Biochemist: A tryptophan flanked by a methionine and an arginine marks this site on our target, a helix-turn-helix transcriptional regulator from Streptomyces.

The target sequence is: MPPQDHPTWLLDERRALGDRIRERRMWRDLTQEKLAERAGVSRDTVQRIERGTSDPRYSQLARIARALDTPLAELLS

The starting antibody Fv is: VH: EVQLVQSGAEVKKPGASVKVSCKASGYTFTDHNMHWVRQAPGQGLEWIGGIMVPRGKTFYRRKFQGRVTMTADTSTSTVYMELSSLRSEDTAVYYCARSDGQGMVLSYWGQGTLVTVSS VL: DVQVTQSPSSLSASVGDRVTITCRSSESIFGINEFGVVSWYLHKPGKAPQLLIYEASKRASGVPDRFSGSGSGTDFTLTISSLQPEDFATYYCQQWFGTTKTFGQGTKVEIK

How should I read the comparisons?

Structural biologist: However reasonable they look, the structures and effects on binding are all computed, not measured. Each variant is compared with the parent, the best design so far. Numbering is sequential along each chain. Antibody residues carry VH or VL, and all others belong to the target.

Biochemist: What happens with VH F59M and VL I32D together?

Structural biologist: VH Phe59 lies against the target's Glu23 and Trp27, while VL Ile32 grazes Arg66 and Asp69. The variant ranks worse, and its pose is too uncertain to read contacts from. Placing an aspartate near Asp69 could cause repulsion, but either change might be responsible.

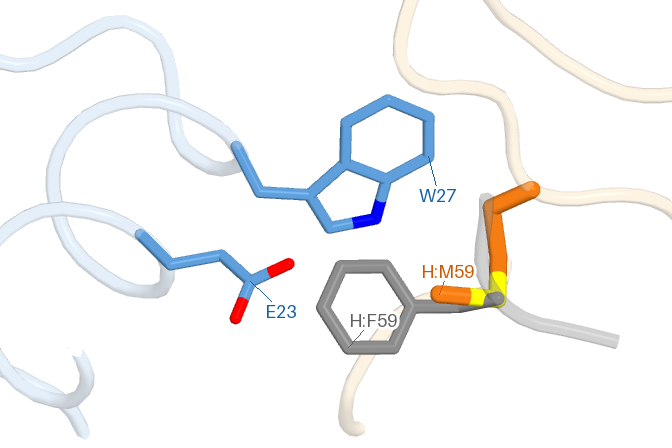
VH F59M beside Glu23 and Trp27, with the old side chain gray, the new one orange and target residues blue. Here and below, any dashes link polar atoms that lie close in one sampled model; the discussion ignores those that don't recur across predictions.

Biochemist: And VH M52F with VL F30Y?

Structural biologist: VH Met52 rests on Met26 and Trp27, and VL Phe30 covers the loop residues Asp69, Thr70 and Pro71. This pair is expected to hurt. No reliable pose emerges, so I can only suggest that a rigid ring fits poorly at VH 52, or that the added hydroxyl is awkward against the loop.

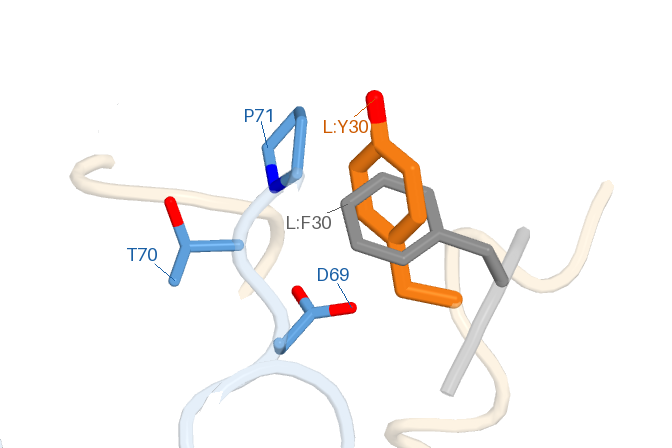
VL F30Y with target residues Asp69, Thr70 and Pro71.

Biochemist: How about VH F59V plus VL T99Q?

Structural biologist: VH Phe59 touches Glu23 and Trp27. VL Thr99 sits against Arg24 and Trp27, and its backbone hydrogen-bonds to that tryptophan. The ranking is about level, so the parent stays. Valine still reaches Trp27, though not Glu23, and glutamine keeps the threonine's contacts. A bond made by the backbone can plausibly survive a different side chain.

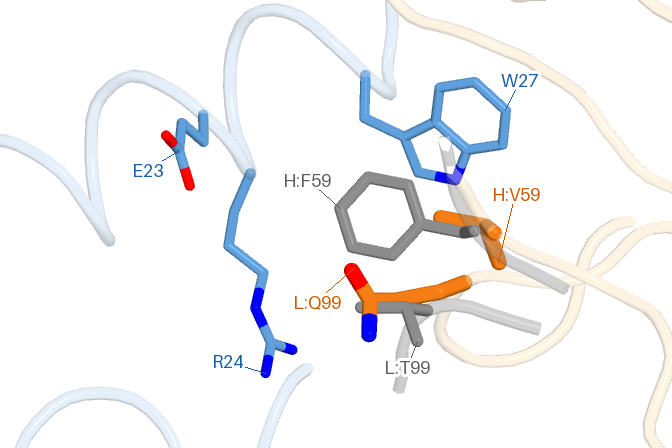
VL T99Q and VH F59V around Glu23, Arg24 and Trp27.

Biochemist: What does VH S99T do alone?

Structural biologist: This CDR-H3 serine hydrogen-bonds to Asp29. By the model, the variant is about as likely to bind as the parent. Threonine retains a hydroxyl and the bond, and also presses against Asp29. Nearby, the VH Gly101 backbone gains a bond to Asp29 while VH Asn33 loses its own, so gains and losses may cancel.

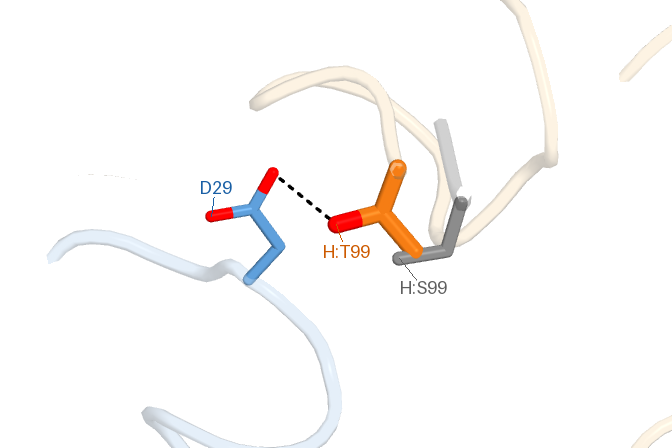
VH S99T next to the target's Asp29.

Biochemist: Suppose we combine VH M52E, VH K57N and VL N33E.

Structural biologist: VH Met52 contacts Met26 and Trp27, VH Lys57 forms a salt bridge with Glu23, and VL Asn33 has no lasting contact. That combination ranks far worse, without a trustworthy pose. It probably suffers from putting a charge against a nonpolar patch while removing a positive partner for Glu23, though the effects can't be separated.

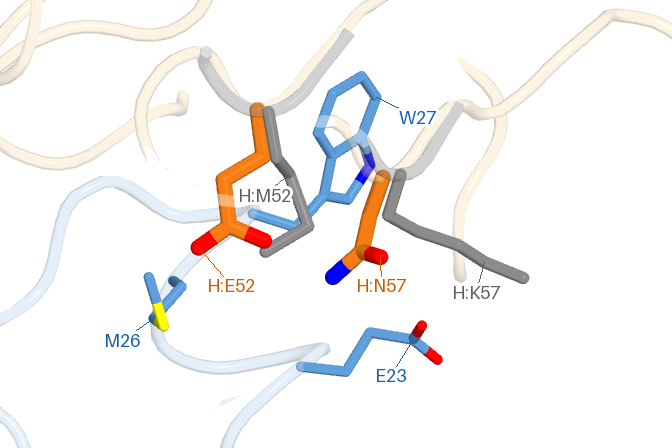
VH M52E and VH K57N near Glu23, Met26 and Trp27, with the variant laid onto the parent's pose.

Biochemist: What about VH I51N, in CDR-H2?

Structural biologist: The isoleucine only brushes Trp27. The change is expected to make little difference and isn't kept. Asparagine brushes the same residue, suggesting that this side chain contributes little to the interface.

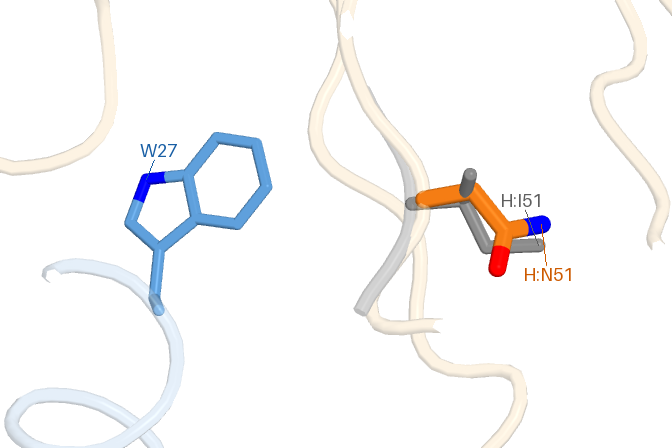
VH I51N with the target's Trp27.

Biochemist: And VH M52L together with VH Q102E?

Structural biologist: VH Met52 lies on Met26 and Trp27, while VH Gln102 touches Leu30 and hydrogen-bonds to Arg38. This variant ranks better and becomes the parent. Leucine settles against Glu23 and Met26, the glutamate forms a salt bridge with Lys34, and VH Arg55 gains one with Glu23. An acid seems suited to the basic patch of Lys34 and Arg38, and leucine keeps its position nonpolar, but neither can claim the credit alone.

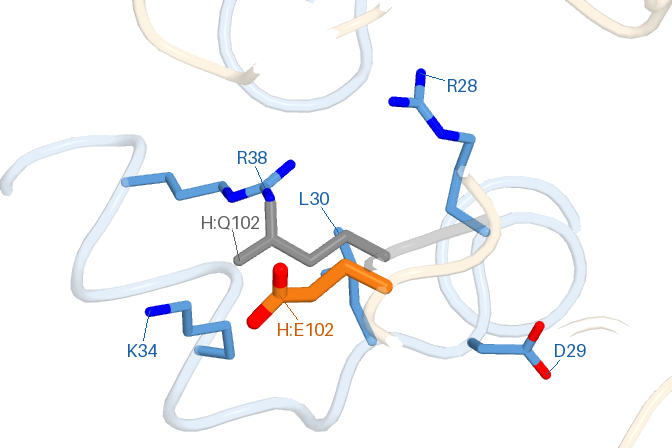
VH Q102E among Arg28, Asp29, Leu30, Lys34 and Arg38.

Biochemist: Where does VL K101I come out?

Structural biologist: That CDR-L3 lysine has no consistent contact with the target. Replacing it is expected to help, and the change carries forward. Isoleucine makes no steady contact either, but the VL Gly98 backbone gains a hydrogen bond to Arg28. The effect looks indirect, perhaps through the loop's shape or reduced positive charge near an arginine-rich surface.

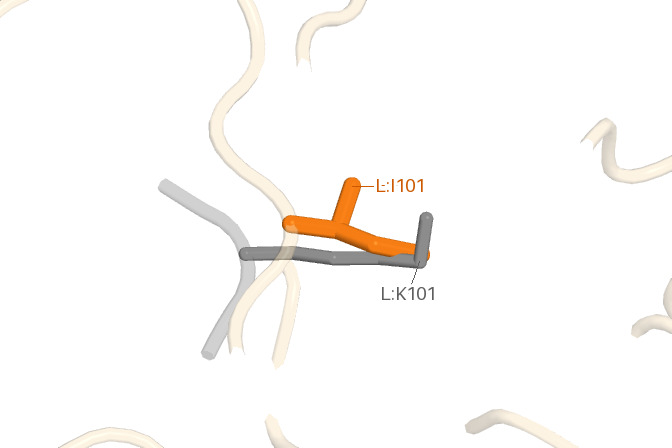
VL K101I, with no target residue close enough to be drawn.

Biochemist: In that same loop, what about VL W96N?

Structural biologist: VL Trp96 leans on Trp27 and Arg28. The variant ranks about the same, leaving the parent in place. Asparagine only skims Arg28 and Asp69. Elsewhere, VH Glu102 gains a salt bridge with Arg38, and VH Asn33 loses its bond to Asp29. The large ring appears dispensable, or its loss is offset.

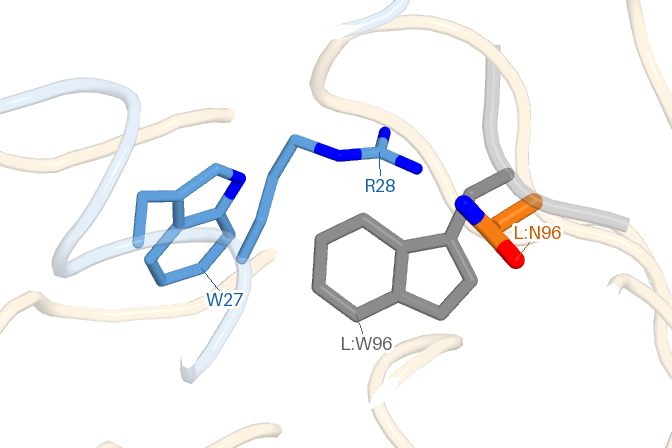
VL W96N beside Trp27 and Arg28.

Biochemist: What follows from VL E55R?

Structural biologist: This CDR-L2 glutamate sits at the fringe of Lys34 and Arg38. With arginine there, the Fv is less likely to bind, by the model. The new side chain finds no stable partner, and contacts fall away between VH Trp47 and Trp27, VL Phe30 and Pro71, and VL Gly98 and Arg28. Repulsion from the basic patch is a likely cause, since charges act even without close packing.

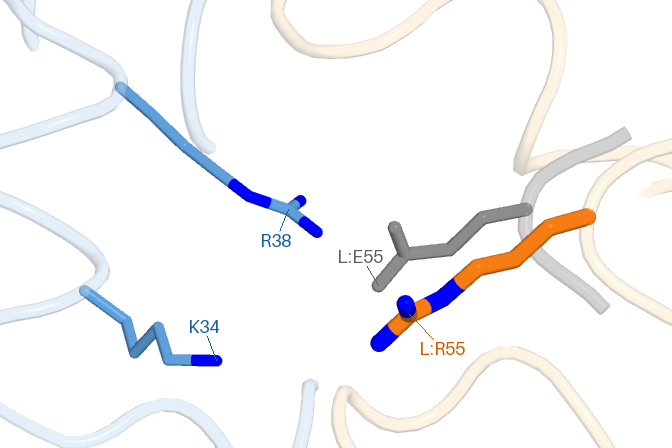
VL E55R near Lys34 and Arg38.

Biochemist: How do VH F59W, VL I32L and VL W96P fare together?

Structural biologist: In this parent, VH Phe59 touches Trp27, VL Ile32 touches Asp69, and VL Trp96 lies against Trp27 and Arg28. The model makes this variant more likely to bind, so all three changes are kept. The new tryptophan spans Glu23 and Trp27, leucine has no steady contact, and proline rests on Arg28. Proline might stiffen CDR-L3 usefully, but the contacts don't reveal which change matters.

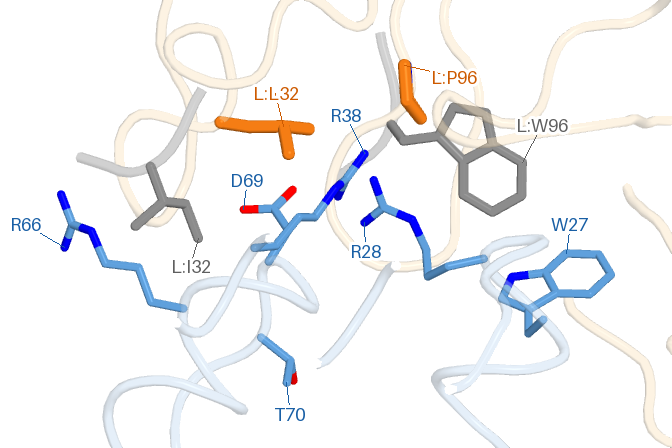
VL W96P and VL I32L with Trp27, Arg28, Arg38, Arg66, Asp69 and Thr70.

Biochemist: What about VH S99N with VH M104D?

Structural biologist: VH Ser99 hydrogen-bonds to Asp29, and VH Met104 lies across Trp27 and Arg28. Together the changes are expected to hurt. Asparagine touches Asp29 without the bond, while aspartate makes a salt bridge with Arg28 but leaves Trp27. A new ion pair may not repay the lost packing and hydrogen bond, given the cost of stripping water from a charge.

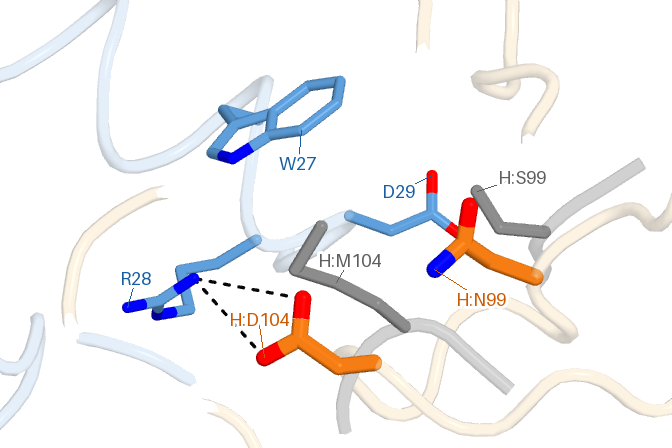
VH M104D and VH S99N around Trp27, Arg28 and Asp29.

Biochemist: And going back to phenylalanine, with VH W59F?

Structural biologist: VH Trp59 contacts Glu23 and Trp27. The ranking hardly moves, and the parent keeps its tryptophan. Phenylalanine holds on to Trp27 but not Glu23. That suggests the earlier three-change gain owes more to one or both VL changes.

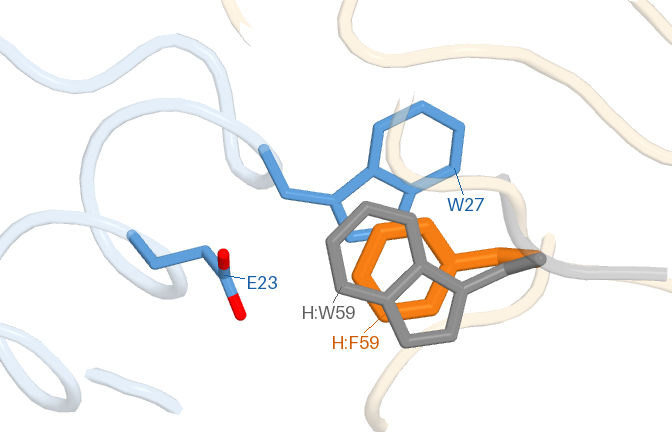
VH W59F beside Glu23 and Trp27.

Biochemist: What do VH L52F and VH K57Y do as a pair?

Structural biologist: VH Leu52 sits on Met26, and VH Lys57 against Glu23. By the model, this variant is far less likely to bind. Phenylalanine still meets Met26, but tyrosine has no lasting contact. VH Asn33 and VH His35 come off Trp27, and VH Arg55 loses a salt bridge with Asp19, although CDR-H3 gains backbone bonds to Asp29 and Thr31. The bulky rings may shift VH away from its seat around the tryptophan.

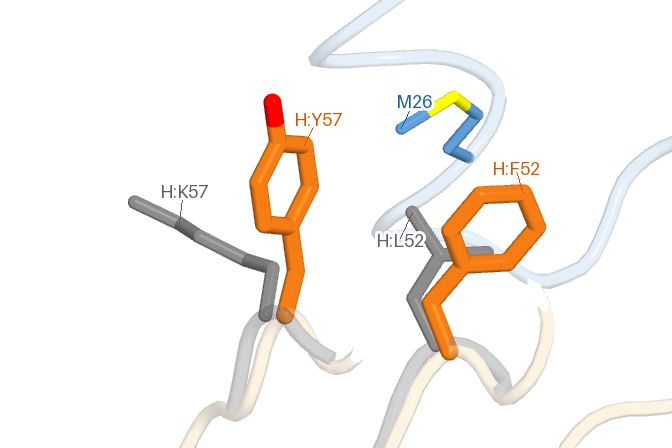
VH L52F and VH K57Y near Met26, with the parent laid onto the variant's pose.

Biochemist: And VH S99R combined with VL G98N?

Structural biologist: VH Ser99 bonds to Asp29, and the VL Gly98 backbone bonds to Arg28 and Asp69. The pair ranks far worse. Yet arginine forms a salt bridge with Asp29 and contacts Trp27 and Arg28, while asparagine adds hydrogen bonds to Arg24, Thr70 and Glu74. Those gains don't explain the result. Crowding is possible, since VH Met104 comes off Arg28 and VL Phe30 off Arg66, as is strain from replacing a glycine.

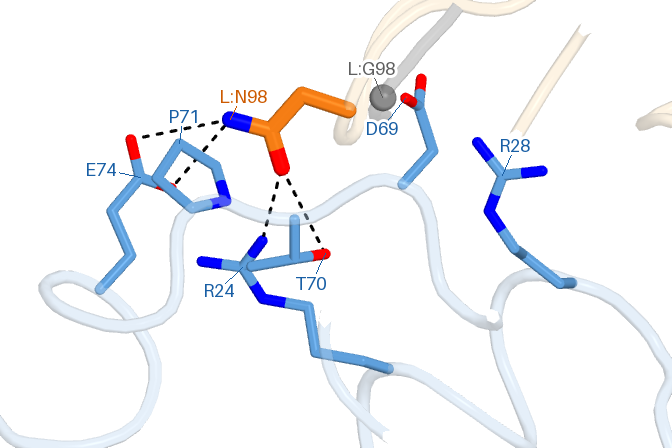
VL G98N among Arg24, Arg28, Asp69, Thr70, Pro71 and Glu74.

Biochemist: Which design stands highest overall?

Structural biologist: The one carrying VH M52L, F59W and Q102E with VL I32L, W96P and K101I. It ranks far better than the start, and its interface is predicted with confidence.

Its sequence is: VH: EVQLVQSGAEVKKPGASVKVSCKASGYTFTDHNMHWVRQAPGQGLEWIGGILVPRGKTWYRRKFQGRVTMTADTSTSTVYMELSSLRSEDTAVYYCARSDGEGMVLSYWGQGTLVTVSS VL: DVQVTQSPSSLSASVGDRVTITCRSSESIFGLNEFGVVSWYLHKPGKAPQLLIYEASKRASGVPDRFSGSGSGTDFTLTISSLQPEDFATYYCQQPFGTTITFGQGTKVEIK

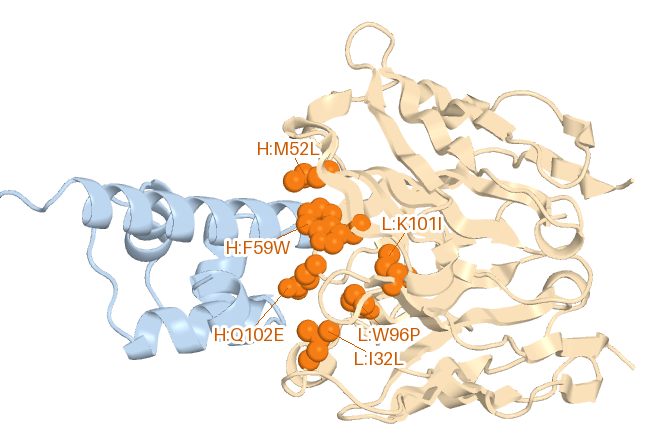
The whole final complex, with the target pale blue, the binder pale orange and side chains that differ from the start as orange spheres.

Biochemist: So what does this target want from a binder?

Structural biologist: The predictions favor a snug, largely uncharged surround for Trp27, supplied by VH Asn33, VH His35, VH Trp59, VH Met104 and VL Thr99. Phenylalanine serves about equally at VH 59, and VL 96 needs no aromatic ring. Beside Met26, they favor an aliphatic residue such as leucine at VH 52. Asp29 appears suited by a small hydroxyl at VH 99, either serine or threonine. VL Phe30 covers the loop from Asp69 to Pro71, and the VL Gly98 backbone holds Arg28 and Asp69, with isoleucine preferred over lysine nearby at VL 101.

Around that center, the predictions favor complementary charges: VH Arg55 and VH Lys57 toward the acidic patch of Asp19 and Glu23, VH Glu102 and VL Glu55 toward Lys34 and Arg38, and VL Glu34 toward Arg66. They argue against arginine at VL 55. With less certainty, because these changes come in combinations, they also disfavor an aromatic or acid at VH 52, replacing VH Lys57, a larger residue than threonine at VH 99, and an acid at VH 104. Extra polar contacts alone do not assure better predicted binding.